Scientist: The target is the DUF2529 domain-containing protein from Fictibacillus.

Target sequence: MQKIFSTQLNGIFTKIQQESEYAIEDAARLLAQTLMSRGTVYFATKSEMKAIAAEGMNGPEAFPAAKELSDSDIPMLTSTDIVIAANGFLDDEGLPGLARKVKDQTETPVILITSLNEEGESQAVEWDAFIRLPLRGGLVPFENGERYGIPSAMAGLFAFHVICLTAKEILEEYE

Starting minibinder sequence: MDKEGLEYFASLIVTANYGKSTGEREEAFKEILKIQENDSQYREFYKELADKLYESKESGKFSKEEFIAILNALVEKWLQ

Predicted starting complex, target first:
Amino acid sequence: MQKIFSTQLNGIFTKIQQESEYAIEDAARLLAQTLMSRGTVYFATKSEMKAIAAEGMNGPEAFPAAKELSDSDIPMLTSTDIVIAANGFLDDEGLPGLARKVKDQTETPVILITSLNEEGESQAVEWDAFIRLPLRGGLVPFENGERYGIPSAMAGLFAFHVICLTAKEILEEYE
Amino acid sequence: MDKEGLEYFASLIVTANYGKSTGEREEAFKEILKIQENDSQYREFYKELADKLYESKESGKFSKEEFIAILNALVEKWLQ
């Protein structure tokens, strides 16, 4: 069971890297710009994707200025800030709307990390970077015919960390 | 650092923050990075700008107009 889960999870990580190579680079440059400008990193994360916010706000490599985005923050957003929006398979009522508000009302770039179903994606917004997670449910088949080990939080964290590491490389190369 | 170079760099900074398209903003930022790689004076200029923008944000006065005013004042300072 553990071997099946780890193999399938590595396959998801590889697919993110391969399919989102340019989006990851774009996201990393935007993040680097915010960090160079002493801007704030705002998280618009839902459910299990709050793990991304926890890493960015409270983790051992937390940003100097980071917080969760609320409606009341929108008037305070500047061009030197960035929004990182994330959800998984779960219905995230309000997340696309809040991130859309930022795109409509501010000059703040928005990175979106998600696995959108086709119906939720029909509301096209030009995100500043969009990392699509290849999520399809549980990674491990059980004898009862069910699949378990939904990897959404891990996939979101992987994308977030690769963006952060790429941004760090950009900053260190140009110091 | 000459006047023409610094004024070009400042124009890139405006585009990177307020350019009309994502691609235009990202291309401006790439050029900012390239210039900083080749001349550490541009890196120091950017760091000072970042500190002043942070102060403006903390005071609640941040706007595009204030951004440009801060940037222009800093350009004048560095050309003395």
């Amino acid at each position: 069971m553990q071997k099946i889960f780890s193999t399938q999870l590595n396959g998801i990580f590889t697919k993110i890297q391969q399919e989102s190579e340019y989006a990851i680079e774009d996201a990393a440059r935007l993040l680097a710009q915010t960090l160079m400008s002493r801007g704030t990193v705002y998280f618009a994360t839902k459910s299990e994707m709050k793990a991304i916010a926890a890493e960015g706000m409270n983790g051992p490599e937390a940003f100097p200025a980071a917080k969760e985005l609320s409606d009341s923050d929108i008037p305070m957003l500047t061009s030197t800030d960035i929004v990182i929006a994330a959800n998984g398979f779960l219905d995230d009522e309000g997340l696309p709307g809040l991130a859309r508000k930022v795109k409509d009302q501010t000059e703040t770039p928005v990175i979106l990390i998600t696995s959108l179903n086709e119906e939720g994606e029909s509301q096209a917004v030009e995100w500043d970077a969009f990392i699509r997670l290849p999520l399809r449910g549980g990674l491990v088949p059980f004898e009862n015919g069910e699949r378990y080990g939904i990897p959404s939080a891990m996939a979101g964290l992987f994308a977030f960390h690769v963006i952060c590491l790429t941004a760090k490389e950009i900053l260190e190369e140009y110091e | 650092m000459d006047k023409e170079g610094l004024e070009y760099f400042a124009s890139l900074i405006v585009t990177a923050n307020y350019g009309k398209s994502t691609g235009e903003r990202e291309e401006a930022f790439k050029e900012i990075l390239k210039i900083q790689e080749n001349d550490s004076q541009y890196r120091e200029f950017y760091k000072e700008l970042a500190d002043k923008l942070y102060e403006s944000k903390e005071s609640g006065k941040f706007s595009k107009e204030e951004f440009i005013a801060i940037l222009n004042a800093l350009v004048e300072k560095w050309l003395q």

Colleague: Every structure here, and every gain, loss or lack of change, is a computational estimate rather than a measurement.

Scientist: What does L33N do, in the binder's second helix?

Colleague: Leu33 rests against the target's Met36, Ile170 and Tyr174. The mutant ranks far lower than the starting sequence, with no reliable bound arrangement. Asparagine is probably too short and polar for this hydrophobic patch.

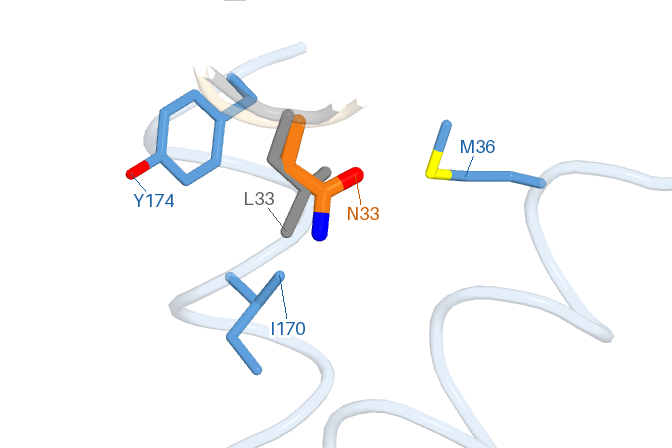
L33N overlaid on the parent pose, with the old side chain gray, the new one orange, and target Met36, Ile170 and Tyr174 blue. Dashes in these pictures mark polar contacts in a single prediction; a bond that most other predictions lack is treated as absent in the text.

Scientist: And K30R, a turn earlier in that helix?

Colleague: Lys30 lies against the target's Arg29, positive beside positive. The mutation is predicted to weaken binding greatly, leaving the binder's placement uncertain. Arginine keeps the repulsion, and its larger charged group may be harder to accommodate.

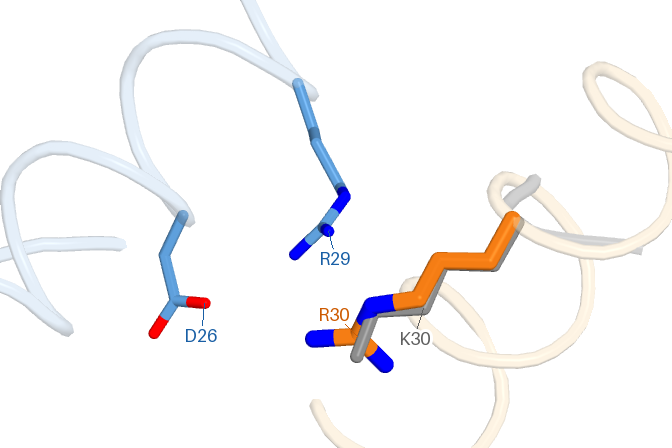
K30R overlaid on the parent pose, with target Asp26 and Arg29.

Scientist: What about R25P, also in helix 2?

Colleague: Arg25 forms a salt bridge with the target's Asp128 and sits near its like-charged Lys103. Predicted affinity is far lower, and no convincing complex emerges. Proline cannot make that bridge and, lacking a backbone amide hydrogen, probably disturbs the helix.

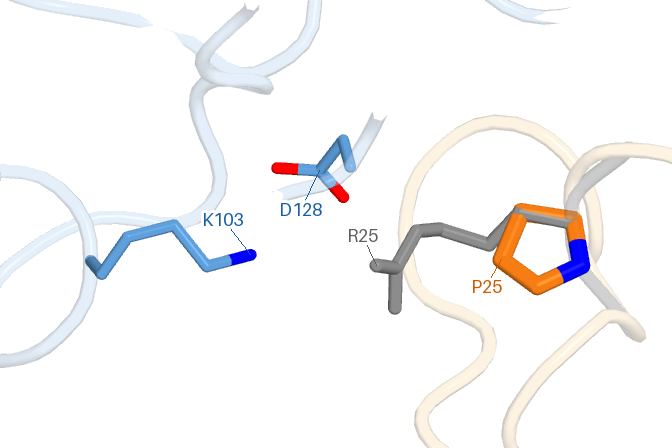
R25P overlaid on the parent pose, with target Lys103 and Asp128.

Scientist: How does F29Q fare?

Colleague: Phe29 reaches from helix 2 across the target's Arg29, Ala32, Gln33 and Met36. This mutant is expected to be a much weaker binder, and its position on the target is unresolved. Flexible, polar glutamine likely cannot replace the ring's broad nonpolar face.

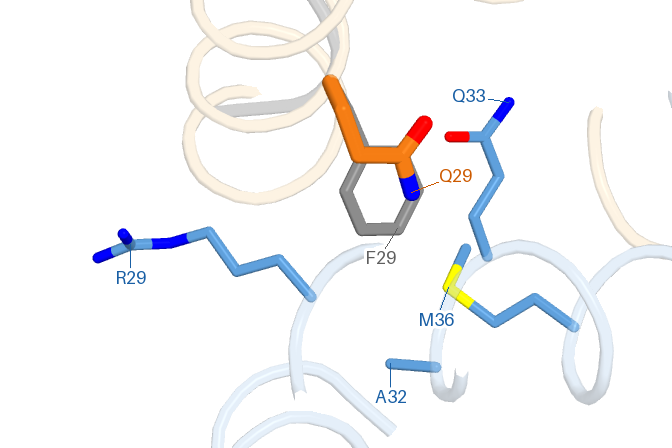
F29Q overlaid on the parent pose, with target Arg29, Ala32, Gln33 and Met36.

Scientist: What happens with Y46I, in helix 3?

Colleague: Tyr46 presses against the target's Met36 and hydrogen-bonds to its Ser37. The mutant ranks far lower, without a dependable pose. Isoleucine remains hydrophobic, so the loss may reflect its shorter reach and missing hydroxyl.

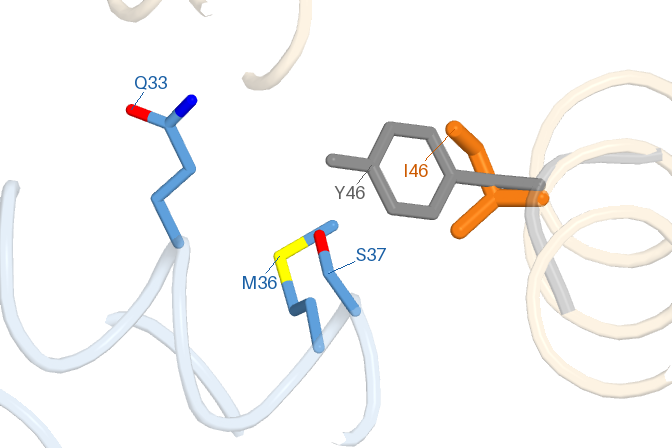
Y46I overlaid on the parent pose, with target Gln33, Met36 and Ser37.

Scientist: And K57I, further along that helix?

Colleague: Lys57 makes a salt bridge to the target's Asp81, hydrogen-bonds to its Thr40 and leans on its Thr78. The mutation is predicted to impair binding severely, and the complex becomes uncertain. This polar site probably needs the charged tip that isoleucine lacks.

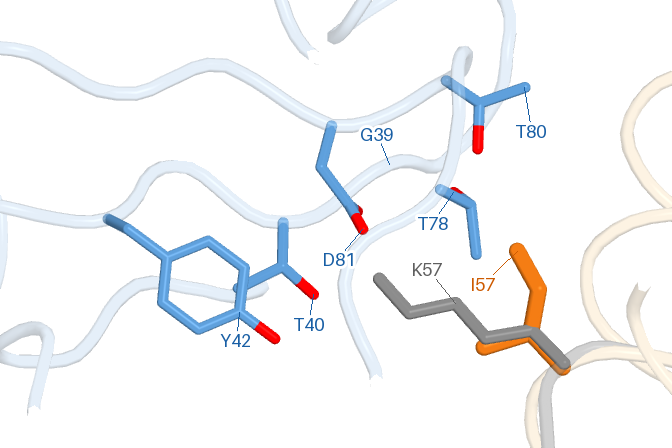
K57I overlaid on the parent pose, with target residues including Thr40, Thr78 and Asp81.

Scientist: What does Y54D do?

Colleague: Tyr54, in helix 3, lies against the target's Arg38. Predicted affinity is much lower, with no trustworthy pose. Although aspartate could attract arginine, a ring's packing surface seems to matter more here than opposite charge.

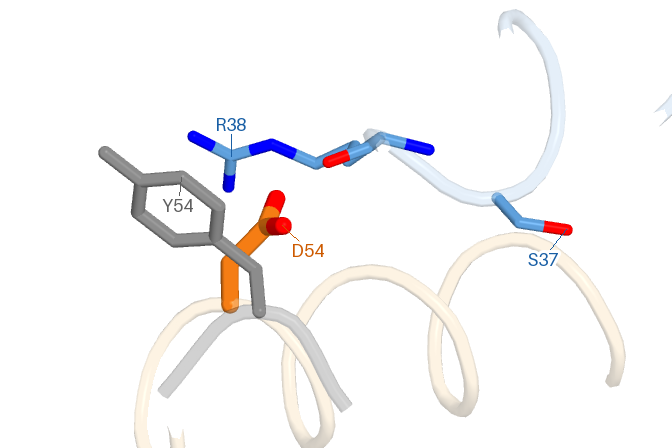
Y54D overlaid on the parent pose, with target Ser37 and Arg38.

Scientist: How about K47R, in the same helix?

Colleague: Lys47 has no consistent contact with the target. The mutant ranks about the same, so the parent sequence stays. Arg47 only grazes the target's Glu175, apparently too lightly to matter.

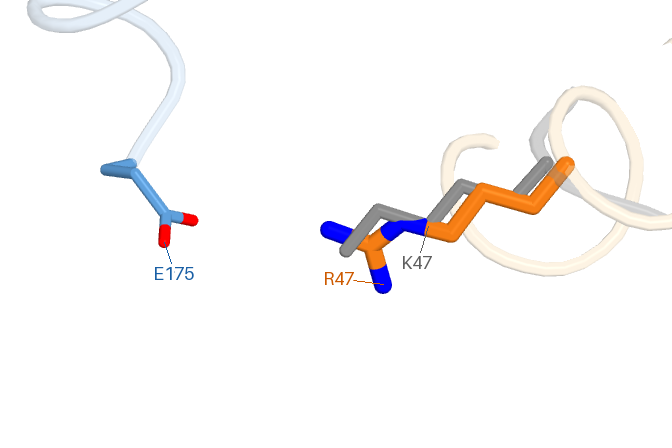
K47R with target Glu175.

Scientist: And D51E?

Colleague: Asp51, also in helix 3, forms a salt bridge with the target's Arg38. The mutation is predicted to weaken binding sharply, and the binder cannot be placed reliably. The charge is unchanged, so the extra methylene may put the carboxylate in the wrong place for pairing.

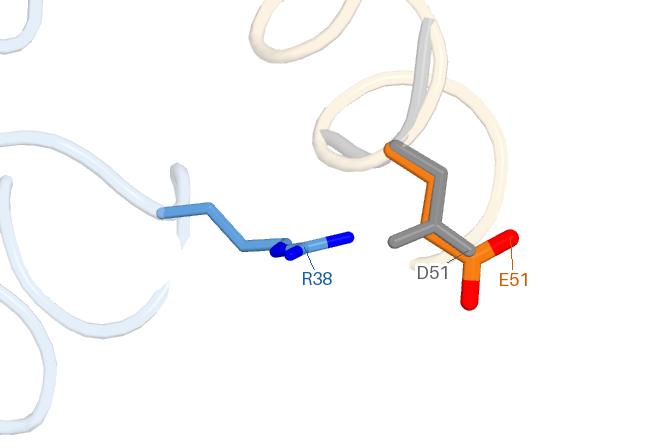
D51E overlaid on the parent pose, with target Arg38.

Scientist: Back at position 54, what does Y54H do?

Colleague: It replaces the tyrosine resting on the target's Arg38. Predicted affinity is essentially unchanged, and the mutation is not kept. His54 still lies against Arg38 and adds a hydrogen bond to it. Set beside the aspartate result, this suggests that a flat ring is the useful feature.

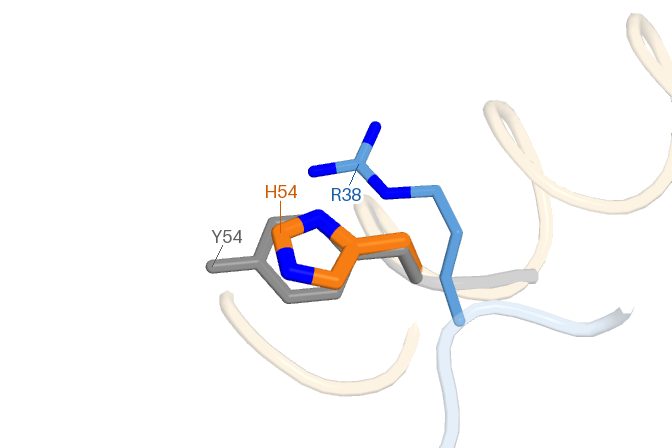
Y54H with target Arg38.

Scientist: What about K34E, in helix 2?

Colleague: Lys34 just brushes the target's Tyr174. The mutant ranks roughly level with the parent sequence, which is retained. Glu34 makes the same glancing contact, so the position is probably too peripheral for its charge to count.

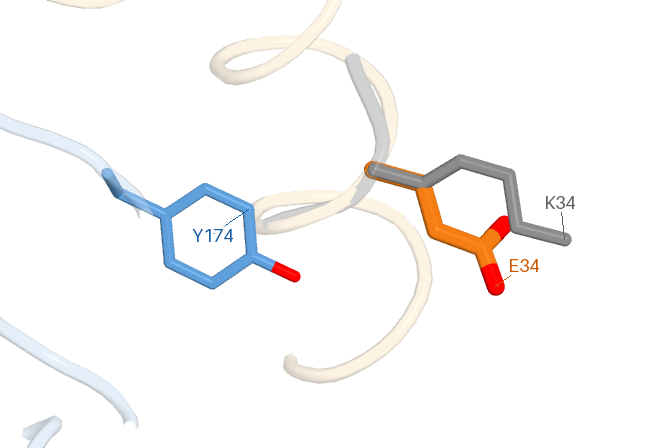
K34E with target Tyr174.

Scientist: How does A16M fare, in helix 1?

Colleague: Ala16 hydrogen-bonds through its backbone to the target's Gln33. The mutant is expected to be a far weaker binder and has no well-defined docking position. Methionine has the same backbone, so that bond alone does not explain the result; the longer side chain may simply lack room.

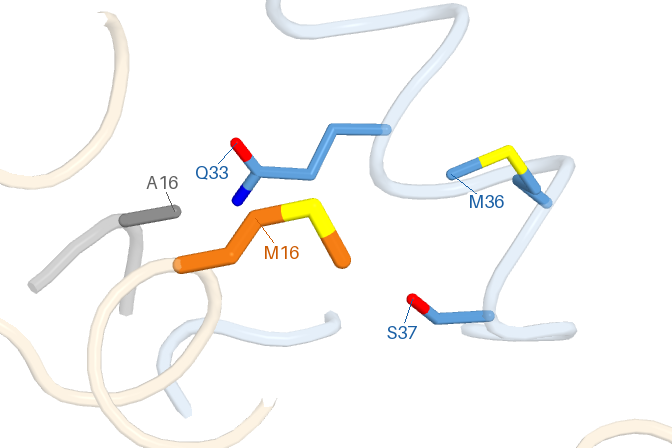
A16M with target Gln33, Met36 and Ser37.

Scientist: And E37W, in helix 2?

Colleague: Glu37 touches the target's Tyr174 and sits near its Glu173, another negative charge. The mutant ranks far lower, with no credible bound arrangement. Tryptophan removes the repulsion, but its rigid bulk probably fits poorly here.

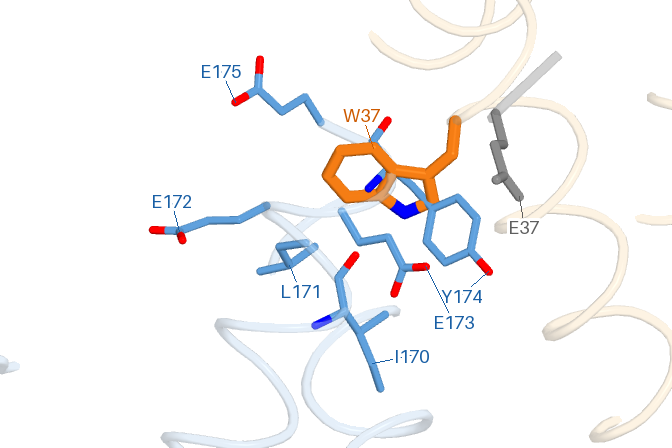
E37W overlaid on the parent pose, with target residues Ile170 through Glu175.

Scientist: What does E37K do?

Colleague: It replaces the same glutamate beside the target's Glu173 and Tyr174. This mutation is predicted to strengthen binding and enters the parent sequence. Lys37 keeps the contact with Tyr174 and forms a salt bridge with Glu173. The likely benefit is turning repulsion into attraction with a slender, flexible side chain.

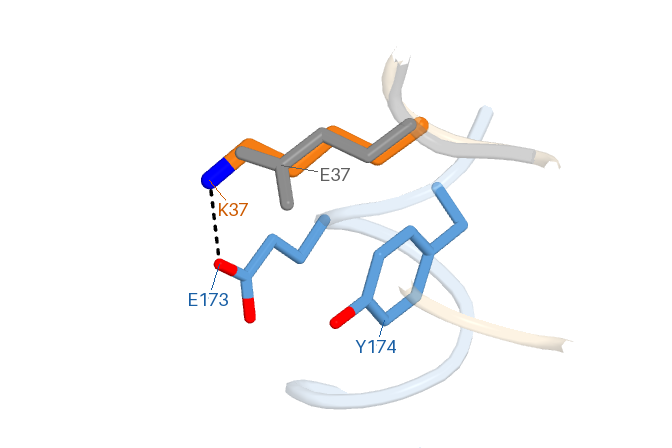
E37K with target Glu173 and Tyr174.

Scientist: On that background, what about K30D?

Colleague: Lys30 still lies against the target's positive Arg29. The mutant ranks higher and becomes the parent sequence. Asp30 touches Arg29 and forms a salt bridge with it, which plausibly supplies the attraction that neither lysine nor arginine can. Elsewhere, the binder's Arg25 loses both its bridge to the target's Asp128 and its unfavorable closeness to the target's Lys103, so the effect may not be purely local.

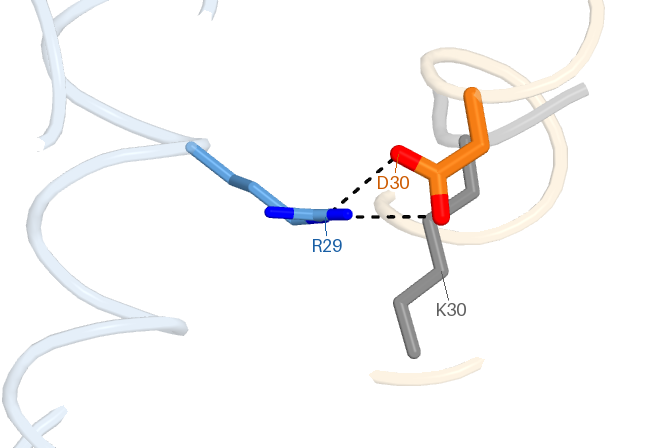
K30D with target Arg29.

Scientist: How does F29H fare?

Colleague: In the current parent sequence, Phe29 covers the target's Ala32, Gln33 and Met36. The mutation is predicted to impair binding greatly and is dropped. No reliable complex is modelled. Histidine is aromatic but smaller and more polar, so, as with glutamine, lost hydrophobic surface is the likely cause.

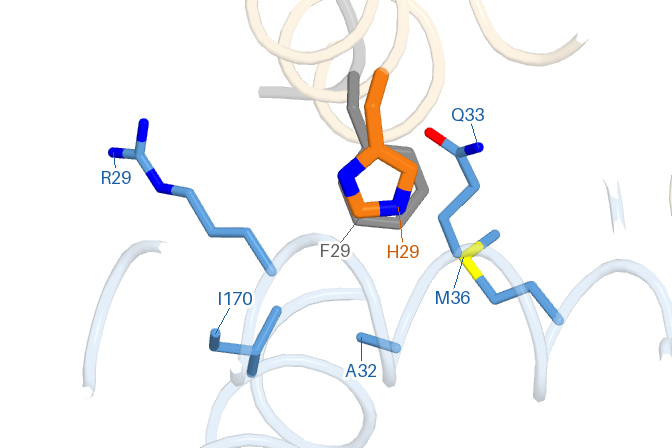
F29H overlaid on the parent pose, with target Arg29, Ala32, Gln33, Met36 and Ile170.

Scientist: And E26L?

Colleague: Glu26, in helix 2, sits against the target's Asp26, acid beside acid. Predicted affinity is higher, and the mutation is kept. Leu26 nestles against the target's Asp26, Arg29 and Leu30. It probably helps by removing repulsion and adding nonpolar contact, though this mutant cannot separate those effects.

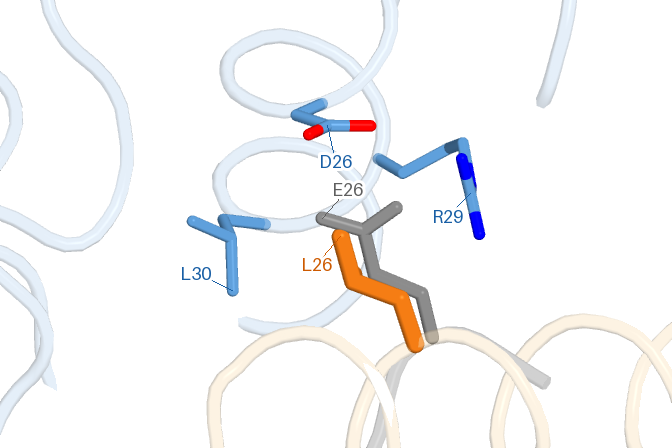
E26L with target Asp26, Arg29 and Leu30.

Scientist: Which design ranks highest overall?

Colleague: The one carrying E26L, K30D and E37K, which ranks far higher than the start and has a confidently predicted interface.

Final sequence: MDKEGLEYFASLIVTANYGKSTGERLEAFDEILKIQKNDSQYREFYKELADKLYESKESGKFSKEEFIAILNALVEKWLQ

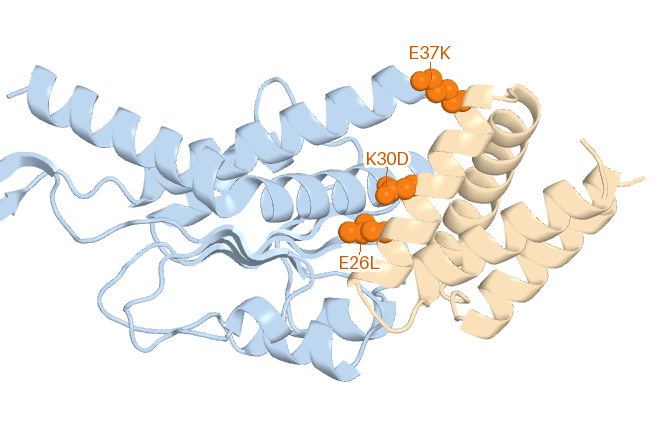
The whole final complex, with the target pale blue, the binder pale orange, and side chains that differ from the start as orange spheres.

Scientist: What does this target want from a binder?

Colleague: The predictions favor a hydrophobic center on helix 2, with Phe29 and Leu33 covering the target's surface around Ala32, Met36 and Tyr174. Around that center, they favor leucine at binder position 26, aspartate at 30 facing the target's Arg29, and lysine at 37. In the final model, Lys37 keeps its contact with the target's Tyr174 but not the bridge to Glu173, so that pairing is less certain.

On helix 3, they favor Tyr46 against the target's Met36 and Ser37, the short acid Asp51 and a ring at 54 against its Arg38, and Lys57 paired with its Asp81. Helix 1 seems to need a small residue at 16. The binder's Asn17 and Tyr18 hydrogen-bond to the target's Ser79, though no mutant tests them, while binder positions 47 and 34 tolerate the changes tried.

The predictions argue against polar residues at binder positions 29 and 33, proline at 25, bulk at 16, a large ring at 37, and like charges facing across the interface. Even swaps that preserve charge, such as K30R and D51E, can carry a large predicted cost.